# Designing a nanobody against a bacterial DUF5615 domain-containing protein

Target, a bacterial DUF5615 domain-containing protein: MKLLLDTCVWGGTRTPLVAAGYDVVWAGDWEADPGDEQILAMAYSESRILVTLDKDFGELAIVRGFPHCGIVRLVNLSSRQQASICLAVLKRYGEELQAGAIVTTELNRVRIRPAEEEPFN

Starting nanobody: QVQLQESGGGLVQAGESLRLSCAASGGTSSISIMGWFRQAPGKEREFVASISVSRGRAYAMDFVKGRFTISRDNSKNTLYLQMNSLKPEDTAVYYCAAWVLLRVGTSSTYKSYWGQGTQVTVSS

Backbone model:
């Protein structure tokens, strides 16, 4: 399972994800600051689940109809919580995410928007 | 070192078409993604479209969707942008870009390469 971690995700989140066998790319390592649209386009092009803290990716996917290969949004989590909660979400909802679901998670709450069945217009 | 050279720009009337080309050379087997950007005078460079080299999966931004088509000829290492129904607001320098996936320790990163740009001018 392939992941792209957004710039704002704590870089240490890579360690437990790589140890669990995920293919991880972190945008925080990139030479230039990519815009959200470029990050999402690159995640889609390479079949990566996008992990982010930012609600703007939900707007791109839901309102503007940008294609994607699944999104995990981490909300109100400390740096270390981002790692542990992200890993738990991927283990439990990996199939839904690979089908294009959007999972928003806080410490005590998970919301899932299933993949759309209709092509976007 | 990946080297990119754009061509096919020019002056056209609104409603006409252009096809941009981007020839890639040097280290081209390592390219993961290619794409097009544009920059109008006085504006920031903006993303237009991208395509995965291995998967052929393409995406174009909503402001050009249905008018612009990105494609690639693998045998020639050449990226294309077919631009139809051109409008004056499409006037810009168009840049080709390529991304190479590099392993860095236990994770990966992308290194970007850019062409010099080709001018597209759409007159009303």
């Amino acid at each position: 399972m392939k992941l792209l971690l957004d710039t704002c995700v704590w870089g240490g989140t890579r360690t437990p994800l790589v140890a669990a066998g995920y293919d991880v790319v972190w945008a925080g390592d990139w030479e230039a600051d990519p815009g959200d649209e470029q990050i999402l386009a690159m995640a889609y092009s390479e079949s990566r689940i996008l992990v982010t803290l930012d609600k703007d990716f939900g707007e791109l996917a839901i309102v503007r109809g940008f294609p994607h290969c699944g999104i995990v949004r981490l909300v109100n989590l400390s740096s270390r919580q981002q790692a542990s909660i992200c890993l738990a979400v991927l283990k439990r909802y990996g199939e839904e995410l690979q089908a294009g679901a959007i999972v928003t998670t806080e410490l005590n709450r998970v919301r899932i928007r299933p993949a759309e069945e209709e092509p976007f217009n | 070192q990946v080297q990119l050279q754009e061509s096919g720009g020019g002056l056209v009337q609104a409603g006409e078409s252009l096809r941009l080309s981007c020839a890639a050379s040097g280290g081209t087997s390592s390219i993961s993604i290619m794409g097009w950007f544009r920059q109008a005078p006085g504006k920031e460079r903006e993303f237009v479209a991208s395509i995965s080299v291995s998967r052929g999966r393409a995406y174009a931004m909503d402001f050009v969707k249905g008018r612009f088509t990105i494609s690639r000829d693998n045998s020639k290492n050449t990226l294309y942008l077919q631009m139809n129904s051109l409008k004056p607001e499409d006037t810009a320098v168009y840049y080709c870009a390529a991304w190479v996936l590099l392993r860095v320790g236990t994770s990966s990163t992308y290194k970007s390469y850019w062409g010099q740009g080709t001018q597209v001018t759409v007159s009303s």

The site spans target helix residues E37 to E46, a strand around V25, and loops bearing W30, F66 and P67. The binder's CDR2 lies along target Y44 and S45, its CDR3 reaches V25, W30 and M42, and its framework meets E37, Q38 and R64. Numbering is sequential along each chain, not by an antibody scheme.

All structures and effects on binding here are computed, not measured. Each design applies swaps to the working design, the best binder so far, and is compared with it.

## L101F/S107T

Problem: How would a binder carrying L101F/S107T fare?

Solution: Likely worse. In CDR3, binder L101 grazes target V25 and R48, while binder S107 grazes target R14, V24 and D29. Both swaps add bulk, but the variant has no reliable pose, and neither can be singled out. The starting sequence remains the working design.

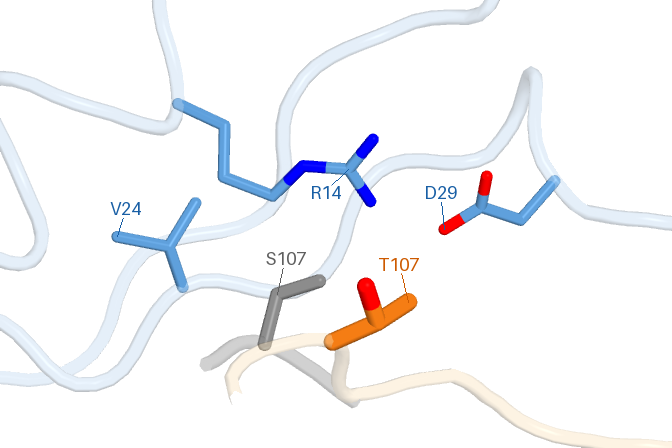
S107T near target R14, V24 and D29, with the old side chain gray, the new one orange and target residues blue. Only one of the repeated predictions is pictured each time, with dashes for its possible hydrogen bonds; the description keeps to bonds found in a majority of the models.

## S50Q

Problem: Does S50Q make a better, worse or equivalent binder?

Solution: Equivalent, by prediction. CDR2's S50 only brushes target A41 and S45. The longer glutamine hydrogen-bonds to S45 and the A41 backbone and rests against A41 and M42. The new bonds may merely repay the cost of burying a polar group. The swap is dropped.

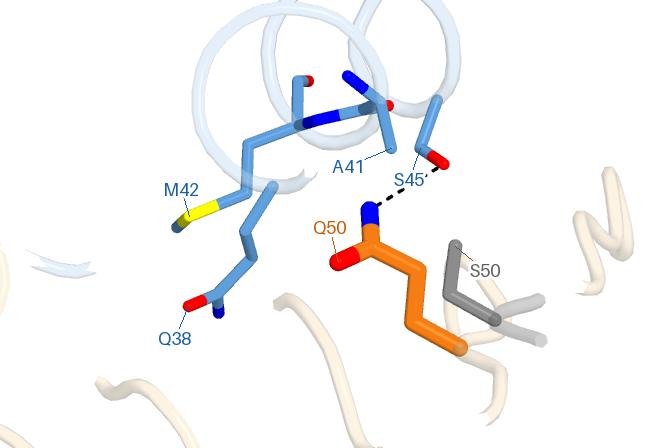
S50Q with target Q38, A41, M42 and S45.

## R55G/S107Y

Problem: How does R55G/S107Y affect recognition of the target?

Solution: Predicted recognition improves greatly. CDR2's R55 hydrogen-bonds to target S47 but sits near the positive target K2; glycine gives up that bond and removes the like charge. Binder Y107 reaches further than serine, lying against target R14 and V18 and hydrogen-bonding to T15. Binder Y110 also gains a hydrogen bond to target E46. Charge relief, added packing or both could be responsible. Both swaps enter the working design.

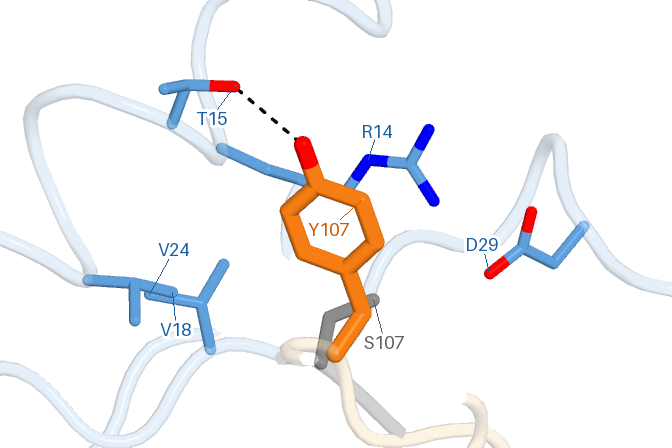
S107Y with target R14, T15, V18, V24 and D29.

## Y59F

Problem: Is the Y59F variant better, worse or a tie?

Solution: Computed to be better. CDR2's Y59 sits against target A41, F66 and P67, and phenylalanine keeps these contacts while adding L40 and Y44. This largely nonpolar patch probably suits a ring with no hydroxyl to bury. Although binder S52 loses its hydrogen bond to target E46, the swap is kept.

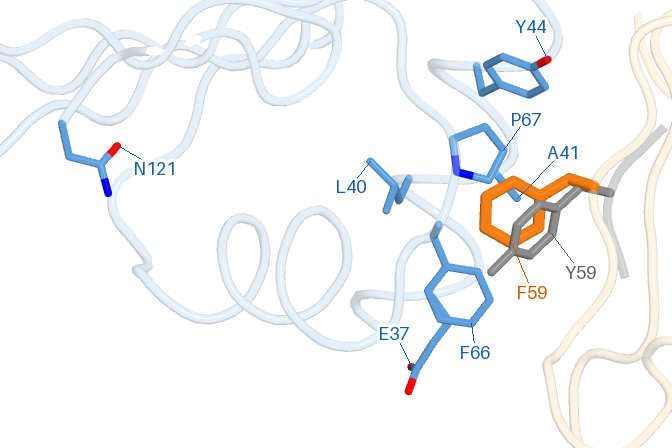
Y59F among target L40, A41, Y44, F66 and P67.

## S52G

Problem: What is the expected effect of S52G on binding?

Solution: It is expected to enhance binding. CDR2's S52 presses against target S45 and hydrogen-bonds to its backbone, whereas glycine hardly contacts it. Binder R57 gains contact with target C69, and binder M61 loses target F66. The contacts do not readily explain the gain, though glycine may let the loop settle into a tight space. G52 joins the working design.

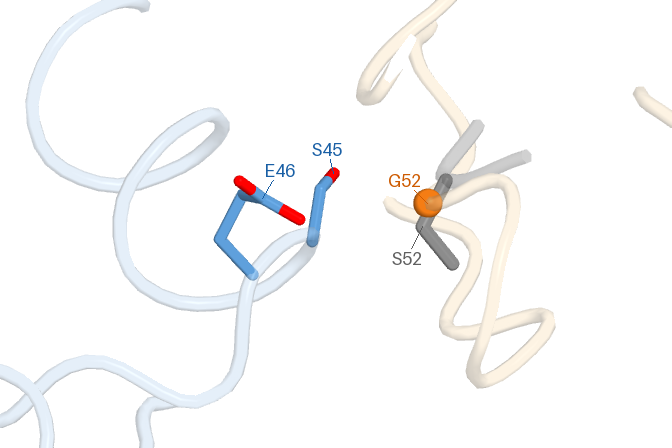
S52G beside target S45 and E46.

## T106G

Problem: What is the verdict on T106G?

Solution: Neutral, as modelled. Threonine and glycine at this CDR3 position both just skim target V18, so the side chain seems to contribute little. The working design keeps T106.

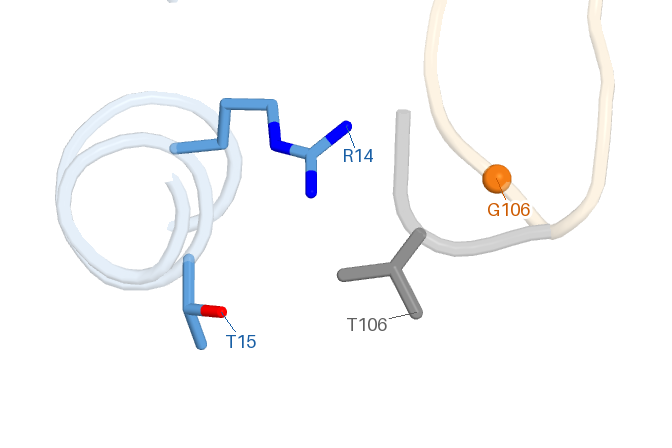
T106G near target R14 and T15.

## W99M/T109V

Problem: How would the binder fare with W99M/T109V?

Solution: Likely on par with the working design. In CDR3, methionine loses most of W99's contact with target M42, and valine trades T109's hydrogen bond to target D29 for packing against D29 and W30. Binder R103 gains a salt bridge to target D23, while binder Y110 loses touch with target V25 and its bond to R48. Gains and losses may cancel. Neither swap is kept.

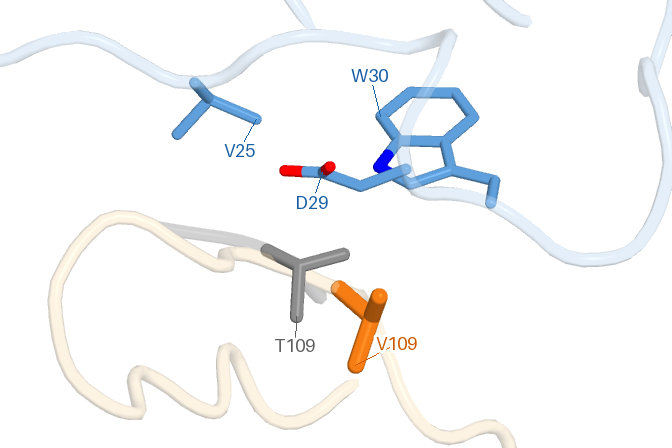
T109V with target V25, D29 and W30.

## L101F

Problem: Is a binder with L101F alone better, worse or equivalent?

Solution: Predicted to be far worse. Binder L101 makes only glancing contact with target V25 and R48, yet phenylalanine leaves no dependable pose. The rigid ring may crowd the interface or distort CDR3, which could also explain the L101F/S107T result. Leucine stays.

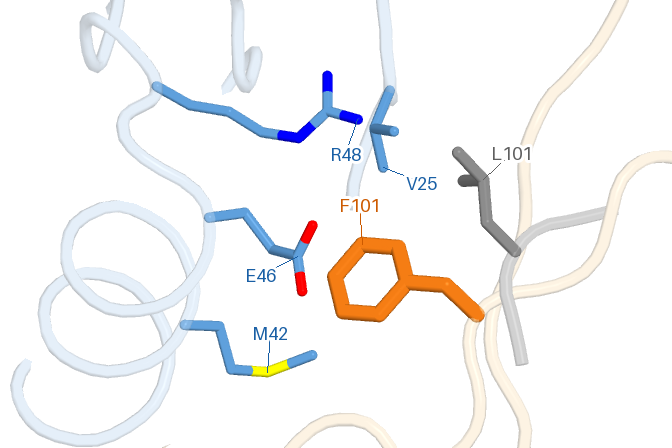
L101F near target V25, M42, E46 and R48.

## S32G

Problem: What does S32G do to recognition?

Solution: Modelled recognition looks essentially the same. In CDR1, serine and glycine alike only graze target E46, so there is apparently little to lose or gain. The swap is not adopted.

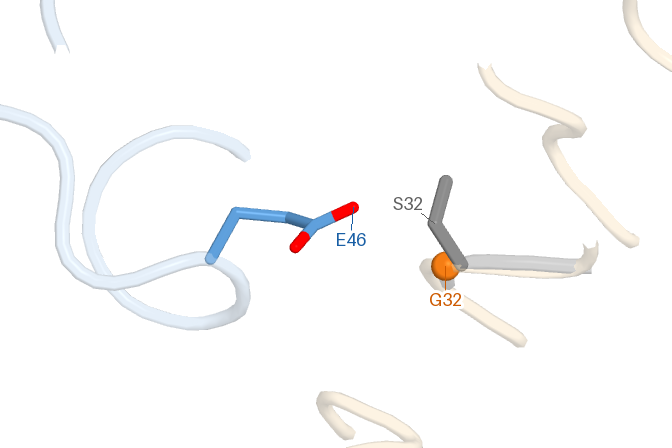
S32G beside target E46.

## Y107Q

Problem: Does Y107Q count as better, worse or a tie?

Solution: A predicted tie. In the working design, binder Y107 rests on target R14; glutamine rests on target D29 instead. An aromatic ring therefore seems unnecessary here, although this does not settle which half of R55G/S107Y mattered. Y107 stays.

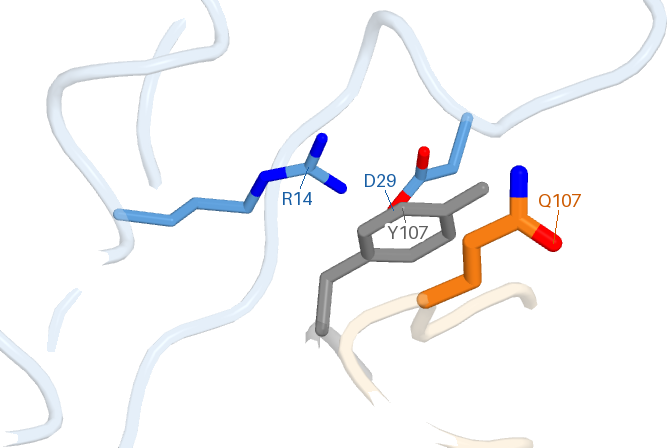
Y107Q with target R14 and D29.

## Y110S

Problem: What effect on binding is expected from Y110S?

Solution: It is expected to diminish binding sharply. CDR3's Y110 nestles against target V25, W30, M42 and E46 and hydrogen-bonds to E46 and R48. Serine retains only W30, and binder I33, R57 and F59 also lose contacts. Tyrosine appears to be an anchor, its ring covering nonpolar surface while its hydroxyl reaches charged neighbors. It is retained.

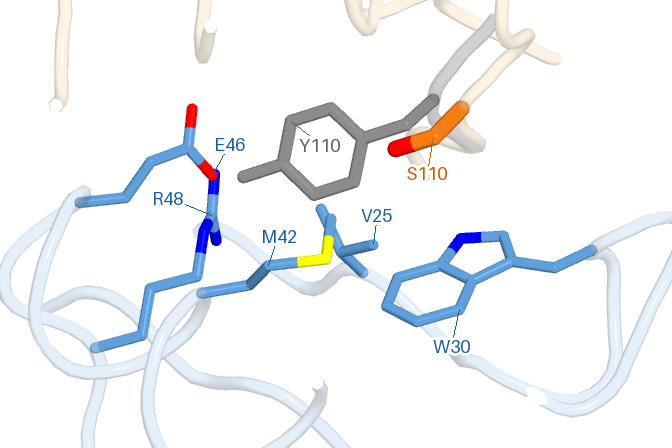
Y110S among target V25, W30, M42, E46 and R48.

## G52D

Problem: What is the verdict on G52D?

Solution: Strongly detrimental, by prediction. Binder G52 lightly touches target S45, and with aspartate no reliable pose emerges. Added bulk and a negative charge near target E46 are plausible causes. The order of glycine, then serine, then aspartate fits a cramped position. G52 stays.

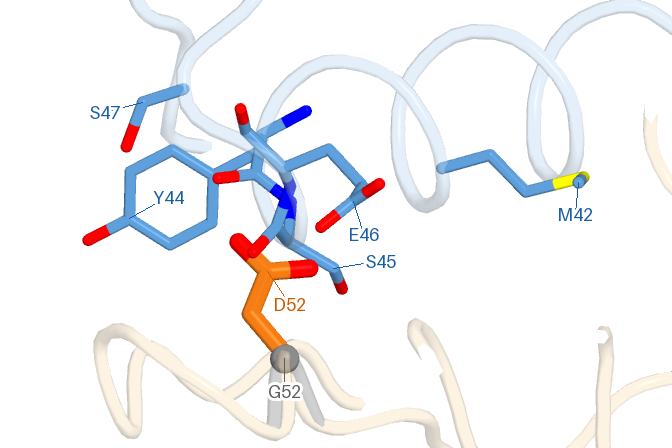
G52D laid onto the working design's pose, with target M42, Y44, S45, E46 and S47.

## A58P/F59Y

Problem: How would A58P/F59Y fare against the target?

Solution: Likely worse than the working design. At binder position 58 in CDR2, alanine and proline both just brush target Y44. Tyrosine at binder position 59 loses target L40, echoing the earlier preference for phenylalanine, but this pair alone cannot rule out an effect of proline. Both are dropped.

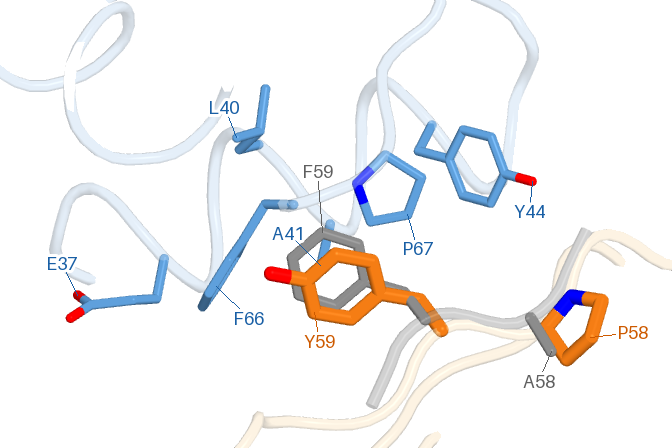
A58P/F59Y with target L40, A41, Y44, F66 and P67.

## F59Y/T106G

Problem: Does F59Y/T106G give a better, worse or equivalent binder?

Solution: A worse binder, as computed. Binder Y59 holds target F66 and P67 but loses L40, A41 and Y44, while binder position 106 still only skims target V18. Since T106G alone is neutral, the restored hydroxyl is the likely cause. Neither swap is kept.

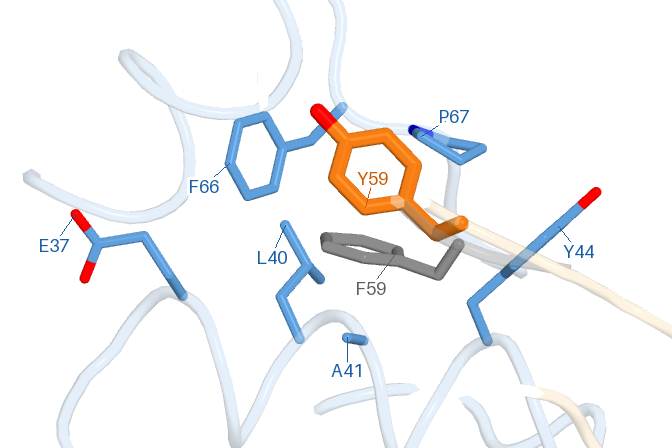
F59Y with target L40, A41, Y44, F66 and P67.

## A58P

Problem: How does A58P alone affect recognition?

Solution: Predicted recognition is about the same. Proline, like alanine, makes only slight contact with target Y44, and CDR2 seems to tolerate its rigidity. This points to F59Y as the cause of the loss in A58P/F59Y. The working design keeps A58.

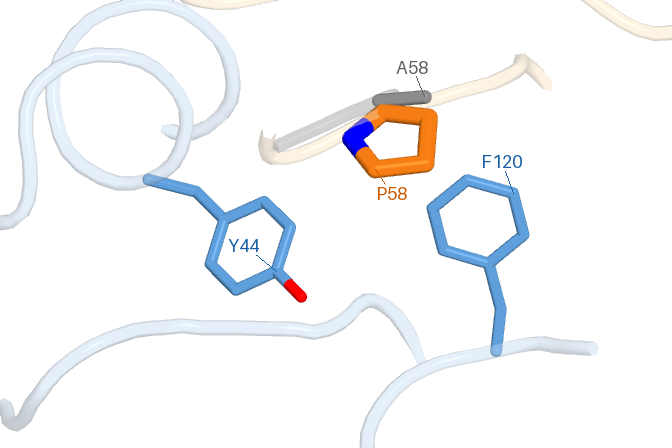
A58P near target Y44 and F120.

## What the target wants from a binder

The best design carries S52G/R55G/Y59F/S107Y. It is predicted to bind far better than the start, with a confidently modelled interface.

Final nanobody: QVQLQESGGGLVQAGESLRLSCAASGGTSSISIMGWFRQAPGKEREFVASIGVSGGRAFAMDFVKGRFTISRDNSKNTLYLQMNSLKPEDTAVYYCAAWVLLRVGTYSTYKSYWGQGTQVTVSS

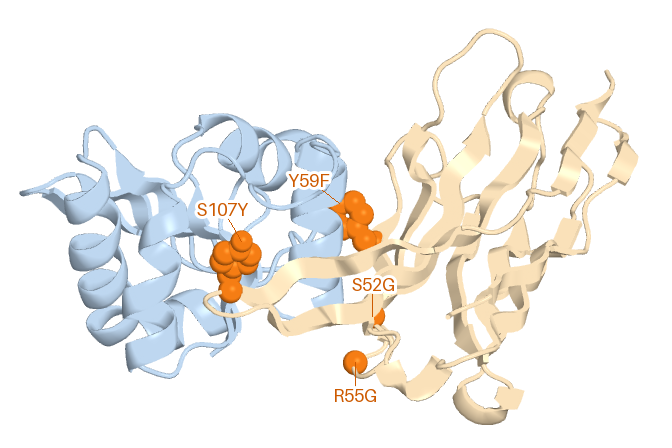
The final complex, with the target pale blue, the binder pale orange and side chains that differ from the start as orange spheres.

The predictions favor two aromatic anchors on the binder: phenylalanine at 59 for the nonpolar patch of target L40, A41, Y44, F66 and P67, and tyrosine at 110 to cover target V25, W30 and M42 while bonding to E46 and R48. They also favor glycine at binder position 52, next to target S45. R55G and S107Y help as a pair, though glutamine serves about as well at 107.

Around these, binder I33, F37, F47 and R57 line the target helix, and binder D62 forms a salt bridge with target R64; none of them is varied here. Binder positions 32, 50, 58 and 106 tolerate the swaps tried, as do 99 and 109 together.

The predictions disfavor tyrosine at binder position 59 and, strongly, aspartate at 52, phenylalanine at 101 and serine at 110. Positions 52 and 101 show that a residue making little contact is not necessarily free to grow.